Mutations in a nanobody against a Hydrocarboniphaga ThiS family protein

The target, a ThiS family protein from Hydrocarboniphaga: MESMNTITIRFWGITARLAGAEQRVLQLSAGARVADAVEHLRLDATLSGELPRCAYAVGDDMVGLDHPLADGDELSVLPPVSGG

The starting nanobody, numbered sequentially along its chain: EVQLVESGGGLVQPGGSLRLSCAASGFTVDDYLMAWFRQAPGKEREGVSGILSGPPVKYYADSVKGRFTISSDNAKNTVYLQMNSLRPEDTAVYYCARADAVGPDYEKASTYAYWGKGTLVTVSS

Here is the predicted structure of the unmutated complex.
Amino acid sequence: MESMNTITIRFWGITARLAGAEQRVLQLSAGARVADAVEHLRLDATLSGELPRCAYAVGDDMVGLDHPLADGDELSVLPPVSGG
Amino acid sequence: EVQLVESGGGLVQPGGSLRLSCAASGFTVDDYLMAWFRQAPGKEREGVSGILSGPPVKYYADSVKGRFTISSDNAKNTVYLQMNSLRPEDTAVYYCARADAVGPDYEKASTYAYWGKGTLVTVSS
């Protein structure tokens, strides 16, 4: 099955600067999960070191790496926030 | 100094509503993941809901989805928990907490560094 879902990645804070954009579009196989999107992002050397410390959200909902992704989903990359 | 002060708890009948407030000082709520936890007698403290205002993003425990709403008012530096359709099993001390960082374990109490003293919610006939 070669179906592809289109996922919009939104970058916040330092991850937007590292990505050089506020968003990217990824094509992922049907049945992909958040973990699969993160693995695609790890191919970018500027992001890869930050991704293990991030949390993720689909739409407005914070989710884990096993959360399924559907066509048209927005995945937010939420870096750690330093106080002070 | 960081302080979190909860208010709004009380006694309410099943099906009723309460609104909890968490007034924060020493930091800006908009900059941090803020959460509500609860602890019923004899039970472990459990995550109820959290909010990170920037994006924004939120989470809710399955047991409260559709009944509870978390929100913030950055001008008042306050986080709210609107609790509707209350049930006896919602009876607990409710705590406001602040995480030092957003990370993958945001539902776990151990990732939160600052806590209020709590406000008691009793749901009883």

The site spans the target's strand residues Trp12, Ala55, Ala57 and Leu78, the helical Arg53, a loop carrying Asp60, Met62 and Val63, and the C-terminal tail around Pro80. All structures and binding outcomes here are computed, not measured. Every mutation is in the binder, and each variant is built on the best design so far.

The first variant is Tyr32Met/Tyr106Asn. Tyr32, in CDR1, rests on target Gly83 and hydrogen-bonds to the backbone of Gly83 and Gly84. Tyr106, in CDR3, lies against target Met62 and hydrogen-bonds to the backbone of Met62 and Val63. The pair appears highly unfavorable to predicted binding. No reliable pose emerges, perhaps because both aromatic rings and their hydroxyls are gone at once.

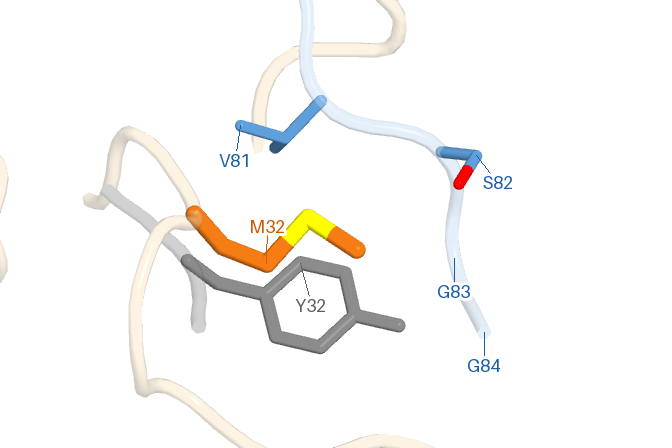
Tyr32Met near target Val81 to Gly84, with the old side chain gray, the new one orange and target residues blue. Dashes in these pictures mark polar contacts in a single prediction; the text follows the consensus of the predictions, so the two can differ.

Tyr32Lys/Tyr106Val replaces the same tyrosines, on the target's tail and Met62 loop respectively. This variant is predicted to associate less readily than the starting design. Its placement is uncertain. Valine is hydrophobic but may be too short to stand in for a ring, and lysine could also be responsible.

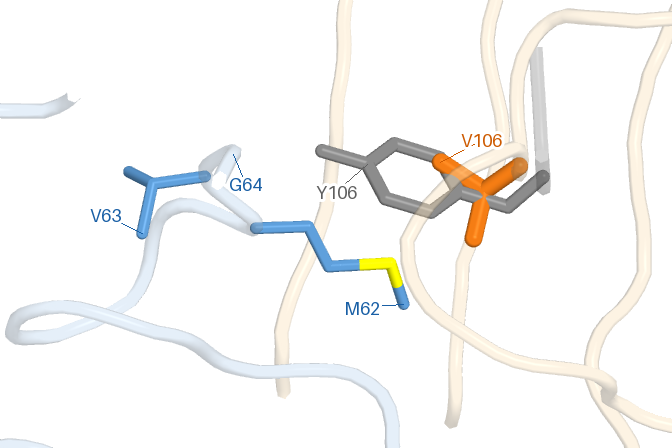
Tyr106Val beside target Met62, Val63 and Gly64.

Pro55Trp/Pro56Val changes CDR2, where Pro55 sits against target Trp12 and Pro56 only grazes target Asp60. The modelled binder underperforms the starting design and finds no dependable pose. Consecutive prolines restrict a backbone, so removing both may loosen the loop, and tryptophan may be too bulky beside target Trp12.

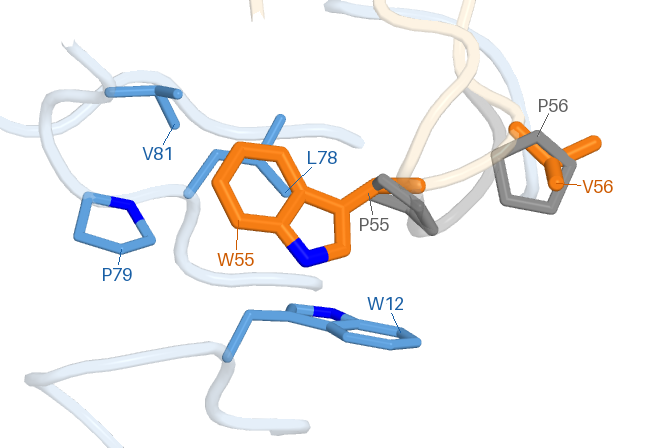
Pro55Trp/Pro56Val with target Trp12, Leu78, Pro79 and Val81.

Tyr32Val/Tyr59Ser/Pro104Val alters all three CDRs. Tyr32 holds the target's tail, Tyr59 leans on target Met62, and Pro104 brushes target Cys54. The combination looks very unfavorable to predicted binding, and the model cannot place it with confidence. Lost aromatic packing or a more flexible CDR3 could explain this.

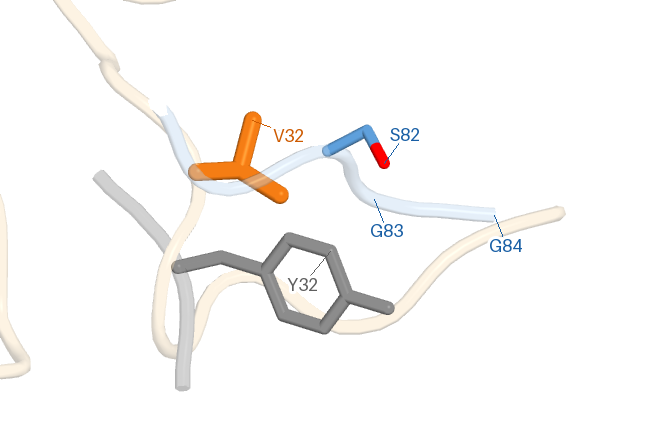
Tyr32Val beside target Ser82, Gly83 and Gly84.

Next is Gly54Phe/Val102Ser. Gly54 in CDR2 skims target Trp12, while Val102 in CDR3 lightly touches a patch that includes target Ala55, Met62, Leu78 and Pro80. The variant is expected to associate about as readily as the starting design, which stays the best so far. Neither new residue keeps a steady contact, but binder Pro104 now packs against target Arg53, possibly offsetting small losses.

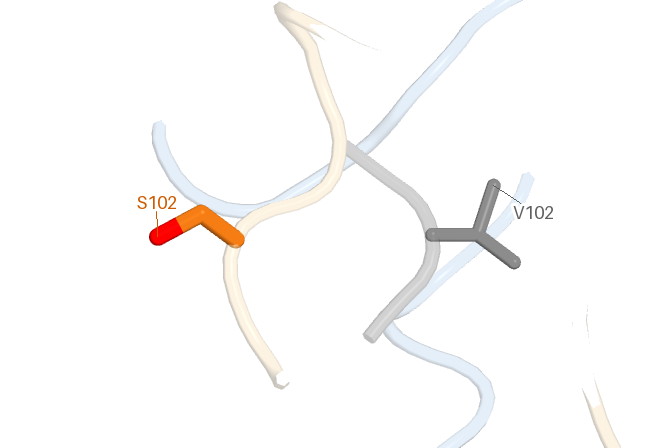
Val102Ser, with the old binder laid onto the new pose and no target residue close enough to draw.

Gly54Ile/Ala101Glu revisits the glycine near target Trp12 and changes Ala101, which rests on target Pro80. This binder is predicted to outperform the starting design and becomes the best so far. Ile54 still only skims Trp12, and Glu101 still rests on Pro80, so the contacts do not explain the gain. Isoleucine might stiffen CDR2, or glutamate might suit the positive charge of nearby target Arg53.

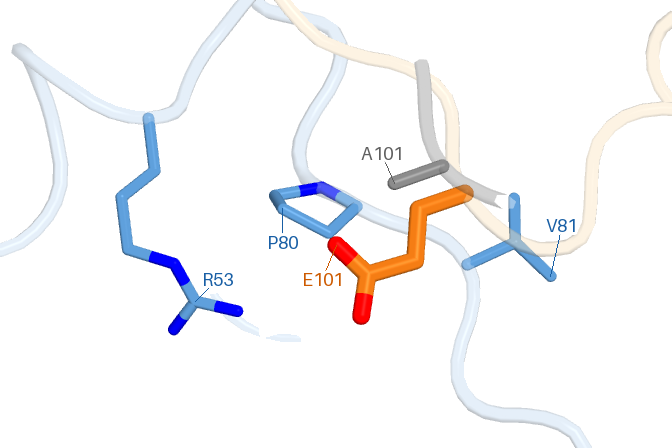
Ala101Glu with target Arg53, Pro80 and Val81.

Asp100Asn/Val102Leu/Tyr106Phe lies wholly in CDR3. Asp100 has no steady contact, Val102 is loosely set against its patch, and Tyr106 now packs against target Ala55 and Met62. The set seems inconsequential for predicted binding and is not kept. Asn100 grazes target Val81, Leu102 packs against target Ala55, Met62, Leu78 and Val81, and Phe106 lies on target Met62 and Val63. In this company the hydroxyl at 106 appears dispensable, and the fuller packing at 102 brings no net gain.

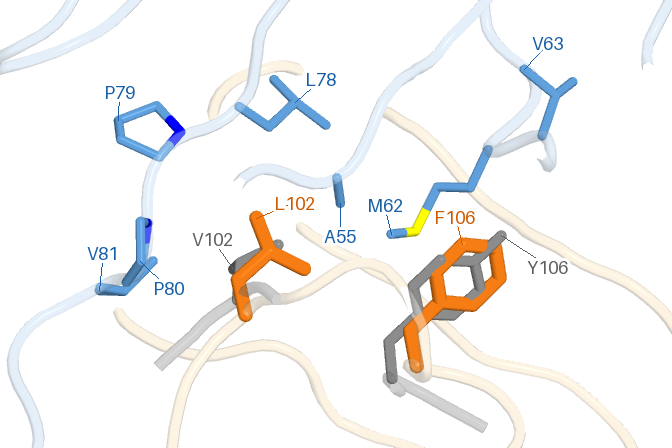
Val102Leu/Tyr106Phe with target Ala55, Met62, Val63 and Leu78 to Val81.

In Val57Met/Tyr106Glu, the original CDR2 valine fits against target Ala57, Asp60 and Met62, and the tyrosine covers target Ala55 and Met62. Association is predicted to be much poorer than for the best design so far, with no trustworthy pose. Glutamate would bring charge to a nonpolar patch near the target's acidic Asp60 and Asp61, and methionine may overfill the valine's space.

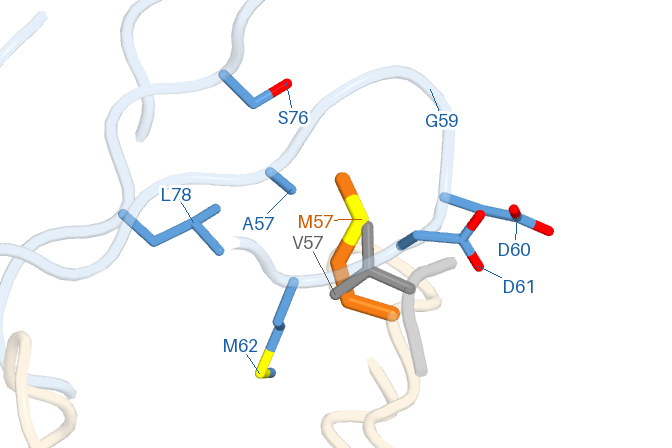
Val57Met with target Ala57, Gly59 to Met62, Ser76 and Leu78.

Pro55Leu/Tyr106Phe replaces the proline, now against target Trp12 and Leu78, and the tyrosine on target Ala55 and Met62. The modelled binder underperforms the best design so far. Leu55 keeps the proline's partners, and Phe106 again lies on target Met62 and Val63. Since Phe106 is tolerated in an earlier combination, suspicion falls on position 55, where proline's shape may matter more than hydrophobicity alone.

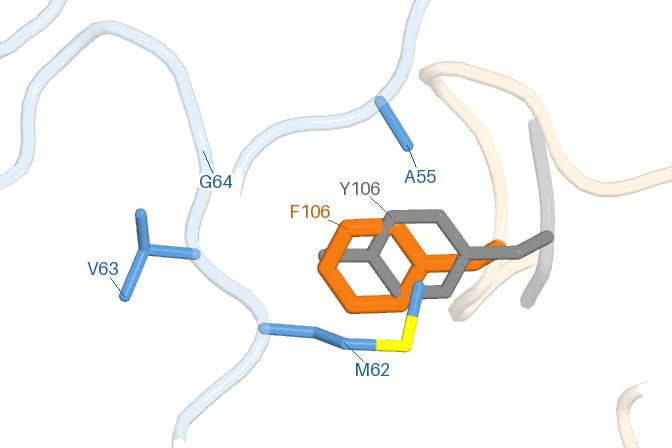
Tyr106Phe with target Ala55, Met62, Val63 and Gly64.

Pro56Ser/Glu101Ala changes the proline that grazes target Asp60 and reverts the residue on target Pro80. The pair appears to make little difference to predicted binding and is not kept. Both contacts persist. This suggests that position 56 does not need proline, and that the earlier gain may owe more to Ile54 than to Glu101, though neither is tested alone.

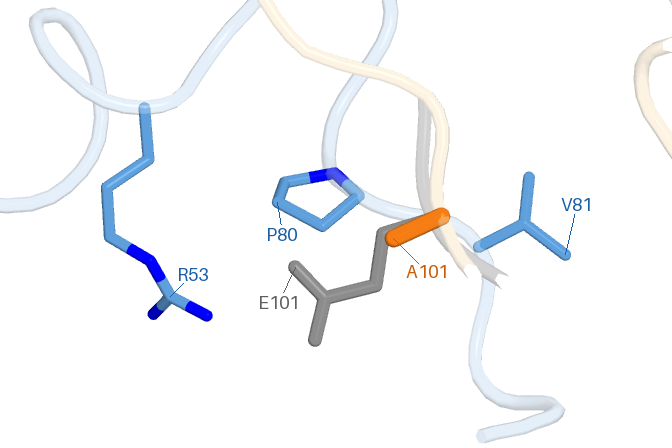
Glu101Ala with target Arg53, Pro80 and Val81.

Ser53Gly/Pro56Arg/Gly103Lys changes peripheral positions. Ser53 has no steady contact, Pro56 grazes target Asp60, and Gly103 brushes target Arg53, Cys54 and Ala55. The variant is predicted to associate more readily than the best design so far, and all three mutations are carried forward. Gly53 makes no steady contact, Arg56 and Lys103 touch the target only lightly, and binder Pro104 gains packing on target Cys54. Added positive charge may complement the target's acidic loop, but no salt bridge appears and the cause remains open.

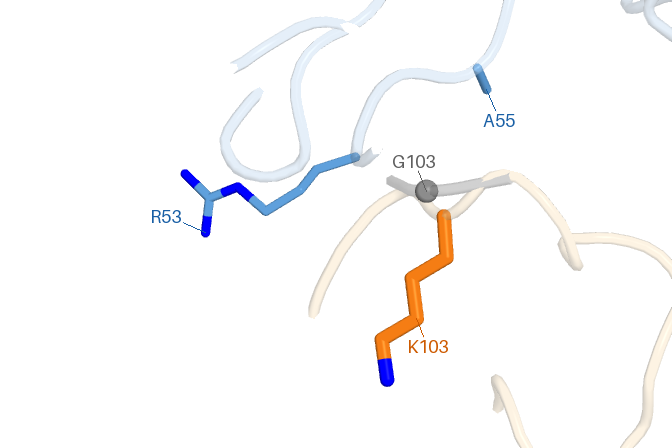
Gly103Lys beside target Arg53 and Ala55.

Lys58Val/Tyr106Gly involves Lys58 in CDR2, whose backbone hydrogen-bonds to the backbone of target Asp60 and Met62. Tyr106 packs against target Ala55 and Met62 and bonds to the backbone of target Val63. The computed binder falls far below the best design so far and has no settled pose. Glycine gives up the entire ring. Valine could in principle keep the backbone pairing, though it removes a positive charge near the target's aspartates.

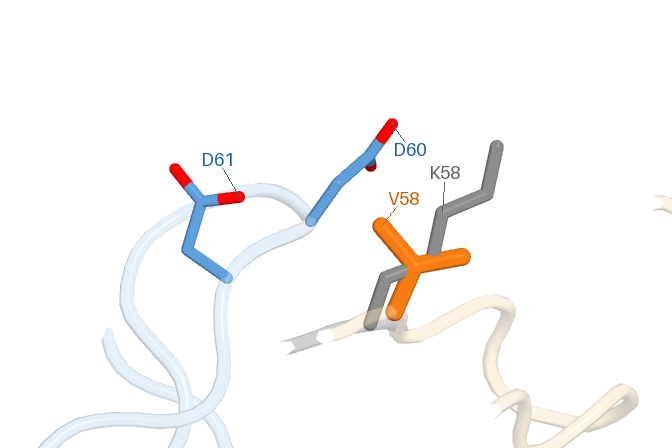
Lys58Val beside target Asp60 and Asp61.

Leu52Ser/Pro104Phe replaces a CDR2 leucine that meets target Leu78 and the CDR3 proline on target Arg53 and Cys54. The pair seems strongly unfavorable to predicted binding, and its position on the target is uncertain. Serine probably forfeits the leucine-to-leucine packing, while phenylalanine may crowd the interface or reshape CDR3.

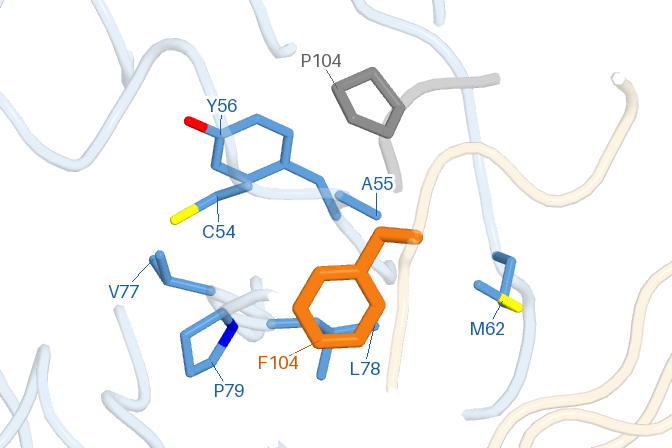
Pro104Phe, with the variant laid onto the earlier design's pose, near target Cys54 to Tyr56, Met62 and Val77 to Pro79.

Pro55Ala/Ala113Pro changes the proline on target Trp12 and Leu78, along with a CDR3 alanine that has no steady contact. The variant is expected to associate far less readily than the best design so far. Ala55 in the binder keeps target Trp12 but loses Leu78, Pro113 makes no steady contact, and binder Pro104 comes off target Arg53. Alanine may be too small here, though the new proline could also distort CDR3.

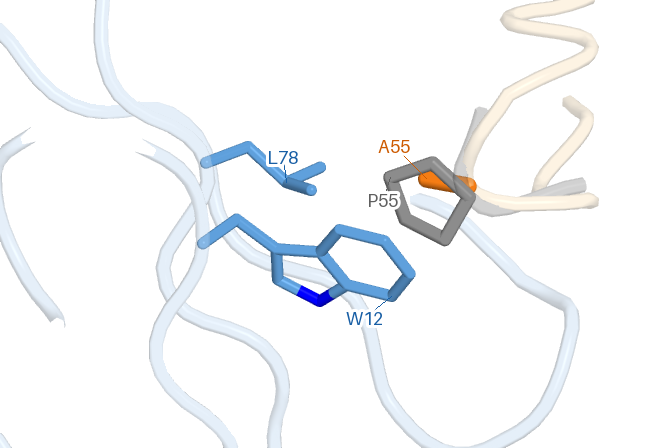
Pro55Ala beside target Trp12 and Leu78.

In Leu33Ile/Glu107Arg, the CDR1 leucine only just reaches target Met62, and the CDR3 glutamate has no steady contact. The modelled binder outperforms the best design so far and takes its place. Ile33 packs against target Met62 and Arg107 grazes it, although binder Pro104 loses target Cys54 and Tyr106 loses its bond to target Val63. A closer fit around the methionine could account for the gain, as could swapping negative charge for positive near the acidic loop.

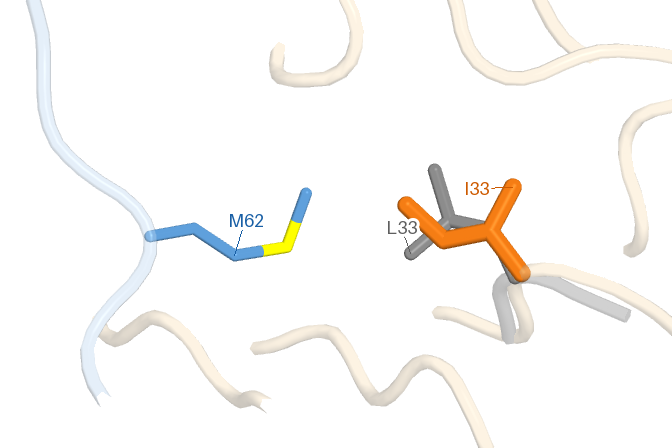
Leu33Ile beside target Met62.

Gly53Ser/Ile54Phe/Lys108Gln changes Ile54, whose backbone now hydrogen-bonds to target Ser82, and two residues without steady contacts. The combination appears highly unfavorable to predicted binding. None of the new residues holds a steady contact, and the Ser82 bond is lost, even as binder Pro104 and Tyr106 regain target Cys54 and Val63. Ser53 and Phe54 coexist in an earlier variant with no net cost, so they may simply give up what Gly53 and Ile54 offer. The lost lysine charge could contribute too.

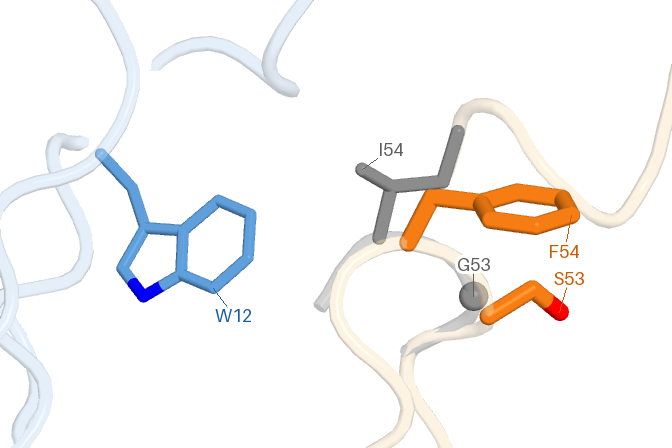
Gly53Ser and Ile54Phe near target Trp12.

Ile54Gln/Pro55Ala replaces the isoleucine bonded to target Ser82 and the proline on target Trp12 and Leu78. Predicted association is much weaker than for the best design so far, and no reliable pose is found. Both variants with alanine at 55 fare very poorly, which points toward the proline, although glutamine may also disturb this turn.

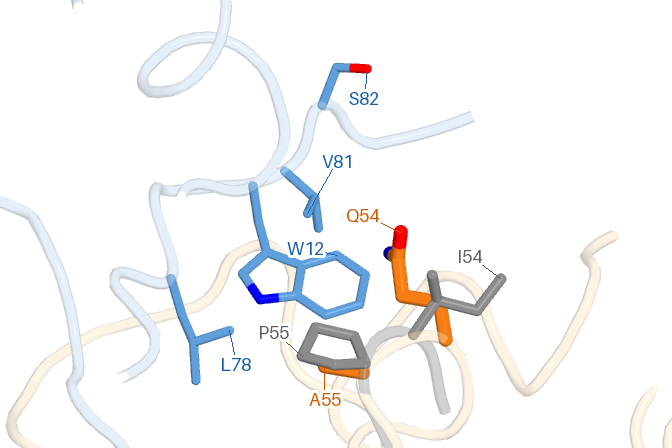
Ile54Gln/Pro55Ala with target Trp12, Leu78, Val81 and Ser82.

The best design overall carries Leu33Ile/Ser53Gly/Gly54Ile/Pro56Arg/Ala101Glu/Gly103Lys/Glu107Arg. It is predicted to bind far better than the start, with a confidently modelled interface.

Its sequence is: EVQLVESGGGLVQPGGSLRLSCAASGFTVDDYIMAWFRQAPGKEREGVSGILGIPRVKYYADSVKGRFTISSDNAKNTVYLQMNSLRPEDTAVYYCARADEVKPDYRKASTYAYWGKGTLVTVSS

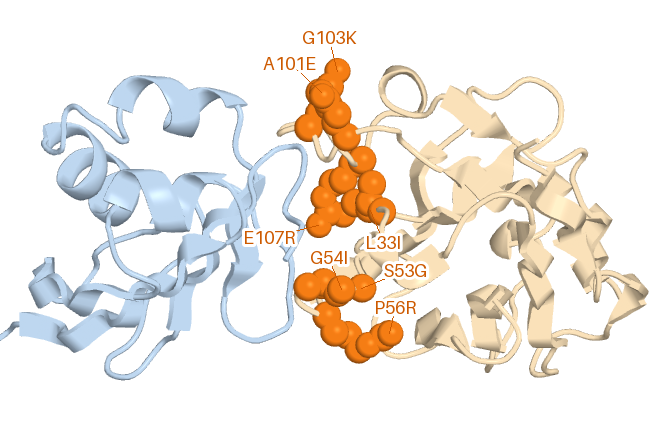
The final complex, with the target pale blue, the binder pale orange and side chains that differ from the start as orange spheres.

The predictions favor a binder that surrounds target Met62 with nonpolar side chains, here Ile33, Val57, Tyr59 and Tyr106. Position 106 seems to need an aromatic ring more than a hydroxyl. Target Trp12 and Leu78 are best met by binder Pro55, with Leu52 also on Leu78, and target Arg53 by binder Pro104. The polar anchors use the binder's backbone: Lys58 to target Asp60 and Met62, Val102 to target Pro80, and Ile54 to target Ser82. Binder position 101 rests on Pro80 as either alanine or glutamate. At the rim, basic residues at 56, 103 and 107 accompany predicted gains, as do Gly53 and Ile54.

The predictions argue against replacing Pro55 or putting a nonaromatic residue at 106. They also counsel caution with Tyr32, Leu52, Val57, Lys58, Tyr59 and Pro104, which are changed only in variants that lose ground. Because every variant combines mutations, each of these preferences is an inference.